The target is a KEOPS complex subunit from Nitrososphaera, or possibly one domain of it.

Target sequence: MTKNSRRPEVEIAVEVTFPSASQARAAVKALIPDNVNLPEGLTLSMFFRGKTVHVAIGSRLSMMATAASTLDEILEHISVSRQVMAQG

Starting minibinder sequence: SRDVPVTSRPLGDDLSEEERARTRAELERIVERIRRIAEHPEPPSRPLFRAIARRLWIADGGGGDVEAELRQ

Computed backbone of the complex, before any changes:
């Protein structure tokens, strides 16, 4: 029997471009540990390709507020990673 | 700042017209907030900046000696 409850009904996707692929890779590796604390019921995809980090979060309608808050935190951490690497 | 594209979409066809309109309005508010923050990022708190710096050092293969490195 395949479990099909909890399929996402909405998706929000964000792309963040770094000055280099090395920095994009570093950002993804630094932030992957946060992905294990994902609230139950959300789906998350995070990866880099070239210089760009791709983040997509999916949720049911009832969890859109939680999905938004989770994405805000992820993007804040991505933004901080860019600032750290820029300041050295 | 304009290097942070944000998109959103409903993923199913099961939504009523009312649900779809409500969902799109909520998604539009979320996207606008994210884009506004990305265009005008605030400086991070010192603890957050240090926490992310530590994670980045570890990601570059620095190992468990990040705090010794940061004390310099």
């Amino acid at each position: 029997m395949t479990k099909n409850s909890r399929r996402p009904e909405v998706e929000i996707a964000v792309e963040v471009t770094f000055p280099s692929a090395s920095q994009a890779r570093a950002a993804v590796k630094a932030l992957i540990p946060d992905n294990v604390n994902l609230p139950e019921g959300l789906t998350l995809s995070m990866f880099f390709r070239g210089k760009t980090v791709h983040v997509a979060i999916g949720s049911r309608l009832s969890m859109m507020a939680t999905a938004a808050s989770t994405l805000d935190e992820i993007l804040e951490h991505i933004s901080v990673s860019r600032q750290v690497m820029a300041q050295g | 700042s304009r290097d942070v594209p944000v998109t959103s979409r409903p993923l199913g066809d099961d939504l009523s017209e009312e649900e779809r309109a409500r969902t799109r309005a909520e998604l539009e508010r979320i996207v606008e907030r994210i884009r506004r923050i990305a265009e005008h990022p605030e400086p991070p708190s010192r603890p957050l900046f240090r926490a992310i710096a530590r994670r980045l050092w570890i990601a570059d293969g620095g190992g468990g000696d990040v705090e010794a490195e940061l004390r310099q």

All structures and changes in binding described here are computed, not measured.

## Candidate 1: P10I + G12A

P10I + G12A is predicted to bind far better than the starting design. In the loop after the binder's strand, G12 only grazes target E9, whereas alanine packs against it and forms a backbone hydrogen bond. Position 10 stays at the fringe of target E9 and V10. The pair may extend the pairing between binder and target strands, though neither mutation is tested alone. Both are carried forward.

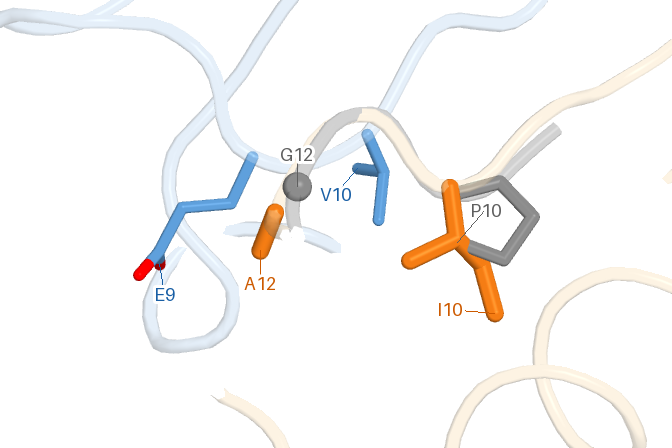
P10I + G12A beside target E9 and V10, with old side chains gray, new ones orange and target residues blue. Dashes in these pictures mark polar contacts in a single prediction; the text counts only contacts that most of the models share.

## Candidate 2: D65L

Adding D65L is computed to be favorable. The loop aspartate has no stable partner, but leucine lies against target S22, Q23 and M85, and nearby binder V66 and E67 gain contacts with target V84 and Q87. A nonpolar side chain is probably easier to bury against these helices than a carboxylate. D65L joins the best design so far.

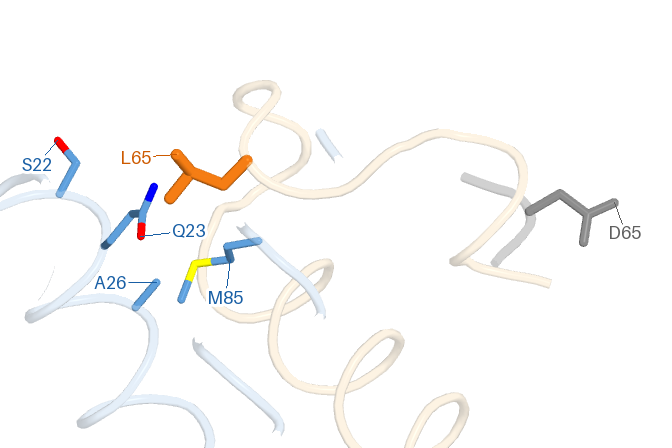
D65L near target S22, Q23, A26 and M85, with the old binder laid onto the new pose.

## Candidate 3: L70T

L70T leaves predicted binding about the same. In the binder's third helix, leucine just brushes target V84 and Q87, and threonine brushes only V84, so there seems to be little packing to lose. Leucine stays.

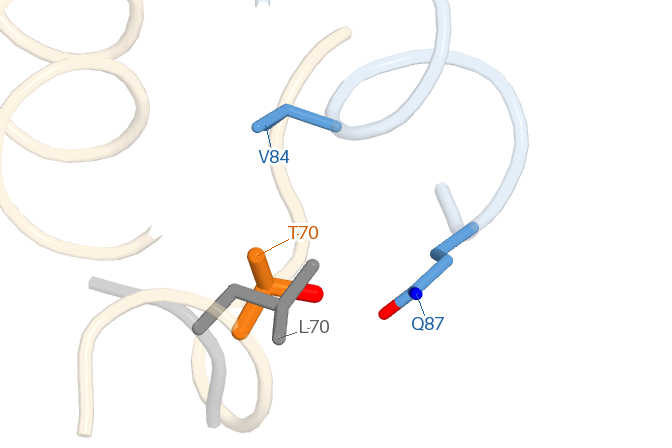
L70T with target V84 and Q87.

## Candidate 4: R9M + I52V

R9M + I52V is a far poorer predicted binder and is set aside. Beforehand, R9 in the binder's strand makes a salt bridge and a backbone hydrogen bond with target E11, while I52 in its second helix rests on target H77, V80 and S81. The mutant cannot be placed reliably, so its contacts cannot show whether the lost charge or the shorter side chain matters more.

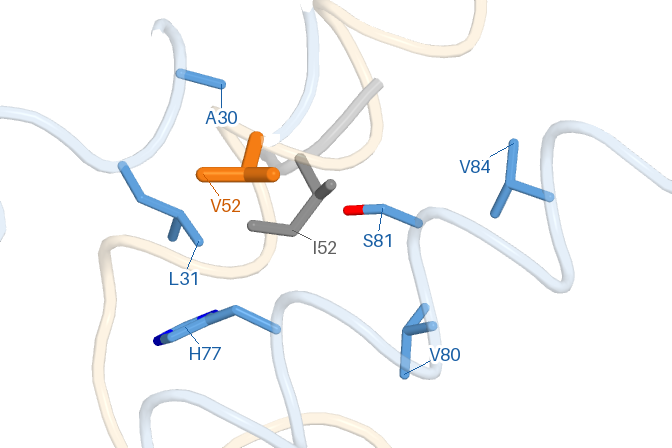
I52V with target A30, L31, H77, V80, S81 and V84.

## Candidate 5: V4Y + V6Y

V4Y + V6Y is computed to be strongly unfavorable. Both tyrosines lie against target V14, and Y4 also packs against V16, which valine hardly reaches. Elsewhere, however, binder L48, A59 and L65 lose contact with target H77, A30 and S22, respectively. Two rings on the strand may be too bulky for the rest of the binder to settle. The valines remain.

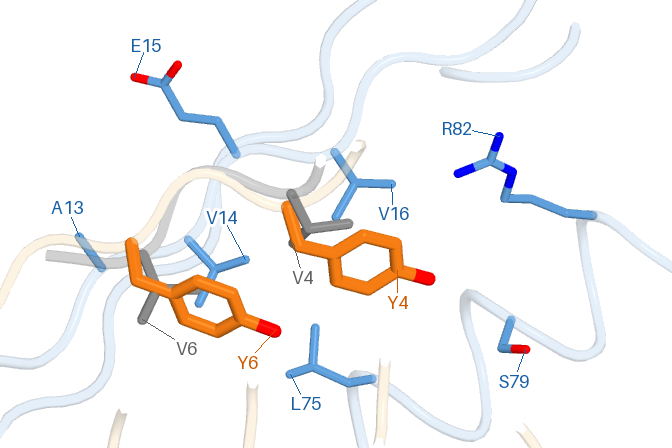
V4Y + V6Y among target A13, V14, E15, V16, L75, S79 and R82.

## Candidate 6: S1D + L56Y

With S1D + L56Y, the design is predicted to bind far worse. L56, on the binder's second helix, nestles among target A26, A30, S81, V84 and M85. Tyrosine holds none of these contacts and the binder shifts, suggesting that the ring does not fit between the target helices. The terminal serine has only a glancing contact with target R82 to lose, making S1D the less likely cause. Neither is kept.

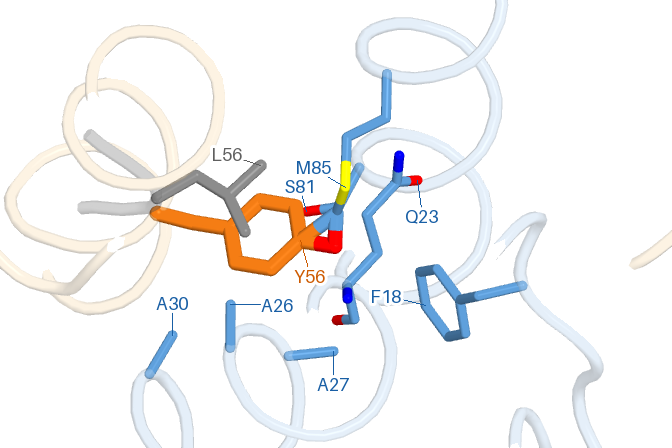
L56Y with target F18, Q23, A26, A27, A30, S81 and M85.

## Candidate 7: V4M + R9E

V4M + R9E is computed to be roughly neutral and is not adopted. Methionine adds packing against target V14 and V16. Glutamate preserves the backbone hydrogen bond to target E11 but replaces the salt bridge with two neighboring negative charges. Either the effects cancel or neither matters much.

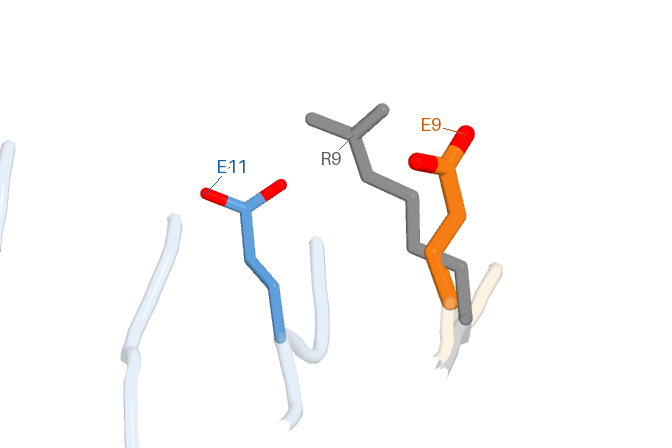
R9E beside target E11.

## Candidate 8: L56I + L70A

L56I + L70A gives a much poorer predicted binder. Isoleucine retains target S81 and M85 but loses A26, A30 and V84, while alanine gives up only marginal contacts. Since position 70 tolerates threonine, L56I is the likelier cause: a side chain of the same size, branched nearer the backbone, apparently cannot span this site. Both leucines stay.

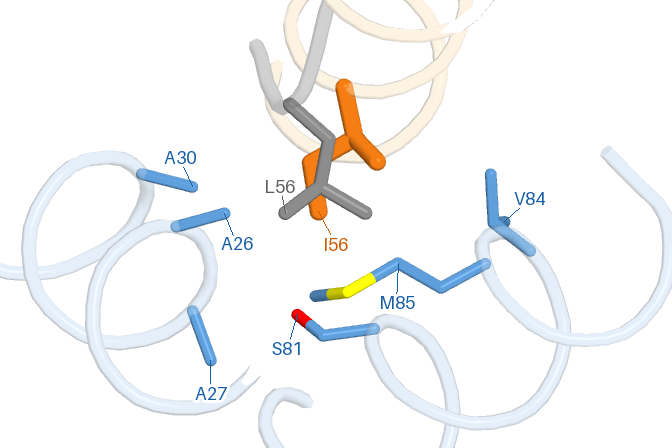
L56I with target A26, A27, A30, S81, V84 and M85.

## Candidate 9: S8P + E67D

S8P + E67D is predicted to bind about as well as the best design so far. Proline, like serine, only skims target E11 and I12. The shorter aspartate loosens the third helix's contact with target Q87, seemingly at little cost. The pair is not carried forward.

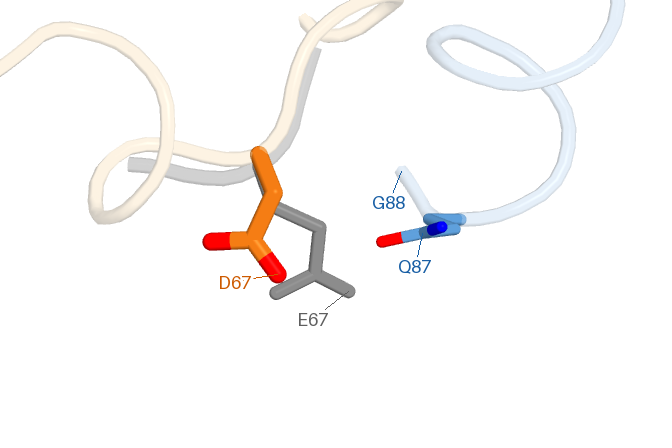
E67D near target Q87 and G88.

## Candidate 10: R9K + I52V

R9K + I52V is computed to be unfavorable and is dropped. Lysine preserves both the salt bridge and the backbone bond to target E11. Valine still meets target V80 and S81 but no longer reaches H77, and binder A59 loses its hydrogen bond to target K29. Both candidates containing I52V fare worse, which points to a need for isoleucine's extra carbon, although neither isolates it.

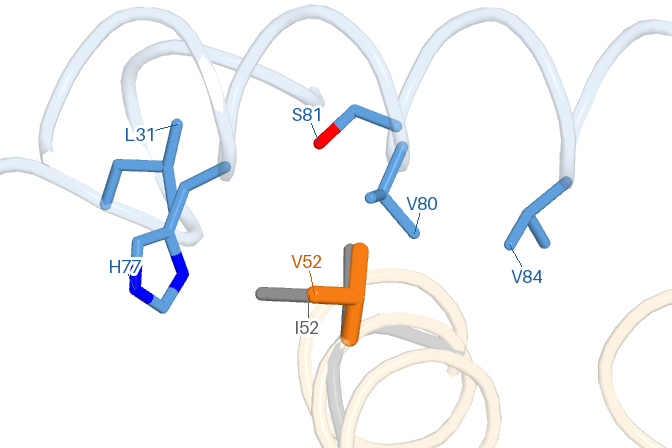
I52V with target L31, H77, V80, S81 and V84.

## Candidate 11: R33M

R33M makes no clear difference to predicted binding. The binder's first helix loses its salt bridge to target D72, and methionine scarcely reaches target A68. The bridge may be worth little, or new packing by binder I30 and P44 on target M64 and Q83 may compensate. Arginine is retained.

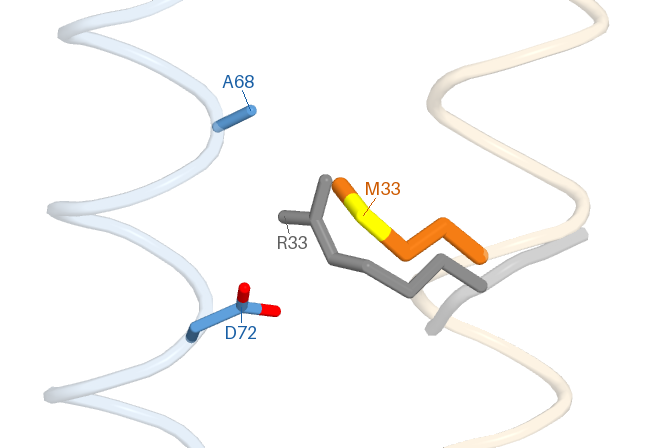
R33M with target A68 and D72.

## Candidate 12: S8F

S8F is predicted to bind far worse. Phenylalanine packs against target I12 more fully than serine does, yet binder L65 loses target S22 and Q23, and binder F49 loses target Q83. As proline is tolerated here, the trouble may be bulk that disturbs distant parts of the interface. Serine stays.

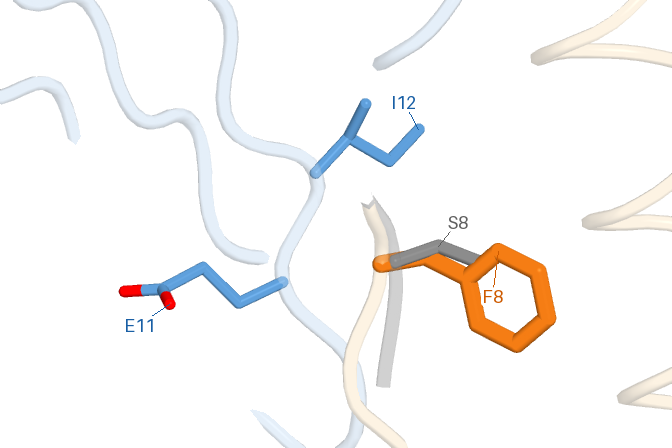
S8F beside target E11 and I12.

## Candidate 13: P5D + P41V

P5D + P41V is a far poorer predicted binder and is discarded. Aspartate keeps the strand's backbone bond to target E15 but puts a negative charge beside that glutamate, where proline offered packing. The loop valine gains contact with target S79, while binder L15 and L48 lose target L61 and V80. Charge repulsion is a plausible cause, though P41V may contribute.

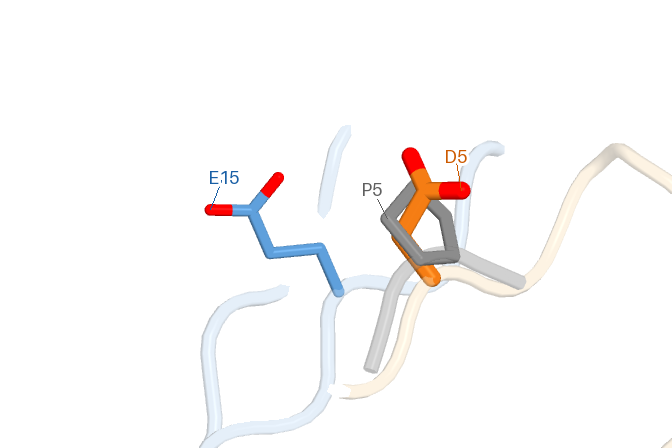
P5D beside target E15.

## Candidate 14: E42P + F49W

E42P + F49W is computed to be about neutral. Tryptophan covers target Q83 and V84 as phenylalanine does, so the larger ring finds no new partner. Proline removes only a faint loop contact with target Q83. The best design so far is unchanged.

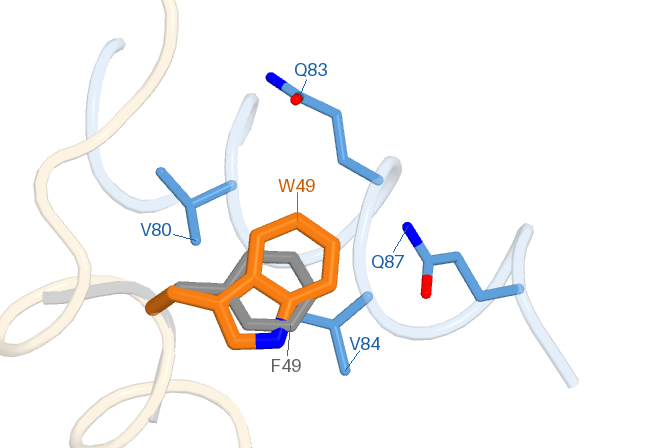
F49W with target V80, Q83, V84 and Q87.

## Candidate 15: P5R + E69A

P5R + E69A is a better predicted binder. Arginine maintains the backbone bond to target E15, and its charge may suit that glutamate, although no salt bridge appears. Where binder E69 has no lasting contact, alanine packs against target V84 and makes a backbone hydrogen bond with G88. Binder D3 also engages target T17 and R82, but it does so in candidate 13 too, so that alone cannot explain the gain. Either mutation could be responsible, and both are carried forward.

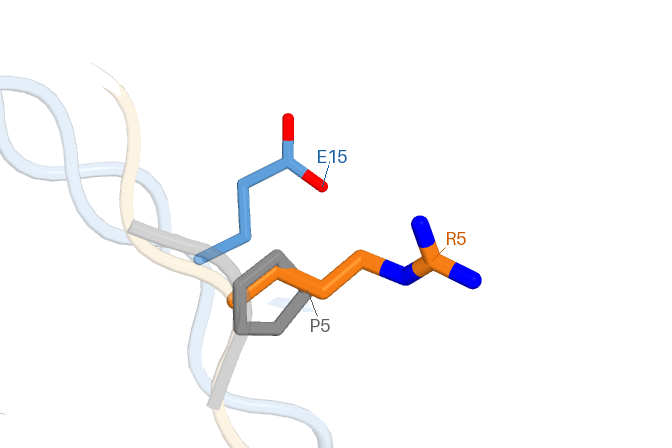
P5R beside target E15.

## Candidate 16: D3N

D3N is predicted to bind about equally well and is not kept. Near the binder's N-terminus, asparagine preserves the backbone bond to target T17 and the packing against R82. Only the salt bridge to R82 disappears, suggesting that this charge pair adds little.

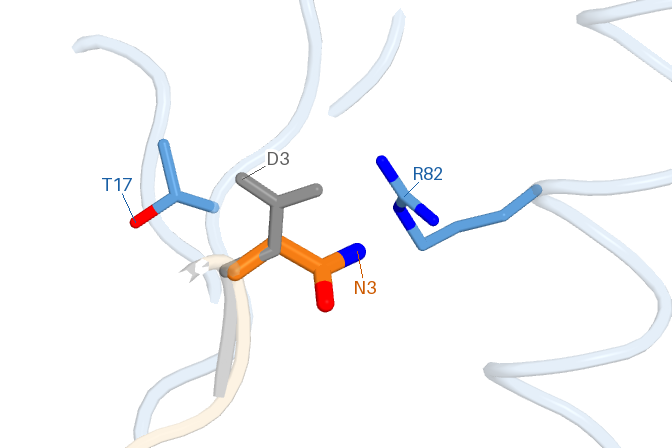
D3N with target T17 and R82.

## Candidate 17: E26H + R55K

E26H + R55K is an equivalent predicted binder. Histidine rests on target M64 as glutamate does. Lysine keeps the second helix's salt bridge to target D34 but gives up arginine's packing and hydrogen bond with target A30, which appear dispensable in this pairing. Neither mutation is adopted.

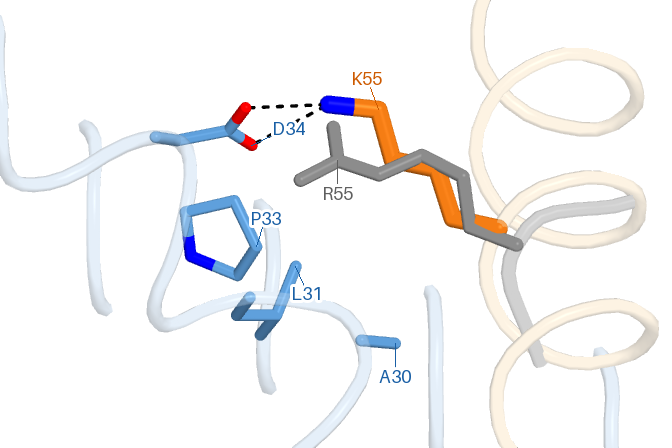
R55K with target A30, L31, P33 and D34.

## Candidate 18: I10N + A69I

I10N + A69I is computed to be unfavorable and is not retained. Asparagine stays at the margin of target E9 and V10, though neighboring binder L11 loses its packing against target P8 and V10. Isoleucine at 69 loses alanine's contacts with target V84 and G88, perhaps because only a small residue can approach so closely. The two effects cannot be separated.

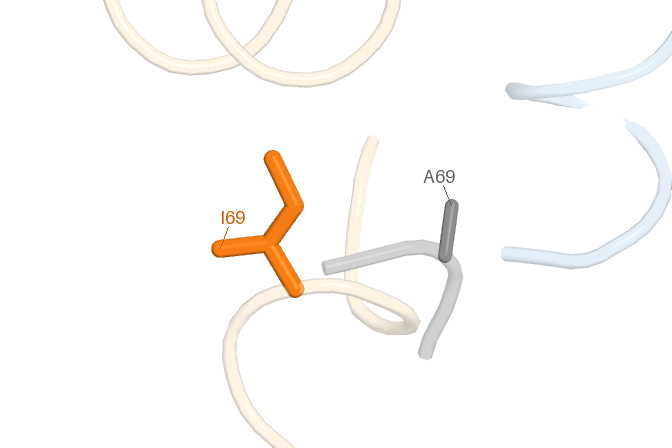
A69I, with the old binder laid onto the new pose and no target residue close enough to draw.

## The resulting design

The best design overall is candidate 15, which carries P5R + P10I + G12A + D65L + E69A and is predicted to bind far better than the start.

Final sequence: SRDVRVTSRILADDLSEEERARTRAELERIVERIRRIAEHPEPPSRPLFRAIARRLWIADGGGGLVEAALRQ

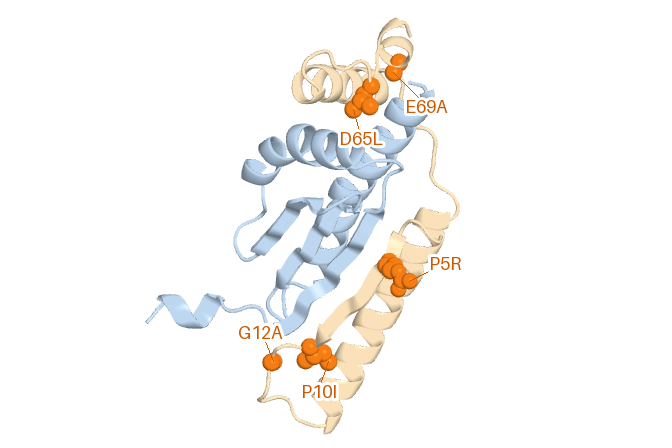
The final complex, with the target pale blue, the binder pale orange and side chains that differ from the start as orange spheres.

## What the target asks of a binder

The predictions favor a binder that pairs its backbone with the target strand from E9 to T17, through binder positions 3, 5, 7, 9, 11 and 12. Isoleucine at 10 with alanine at 12 suits one end, and arginine at 5 is compatible with target E15. Against the target helices, the favored side chains are nonpolar and closely fitted: isoleucine at 52, leucine at 56 and 65, and alanine at 69. The salt bridges from binder positions 3 and 33 appear optional, as does leucine at 70.

The predictions argue against phenylalanine at 8 and tyrosines at 4 and 6 together, even though they add local contacts. On the less certain evidence of paired mutations, they also argue against an acid at 5, a shorter side chain at 52, an aromatic or beta-branched one at 56, and bulk at 69.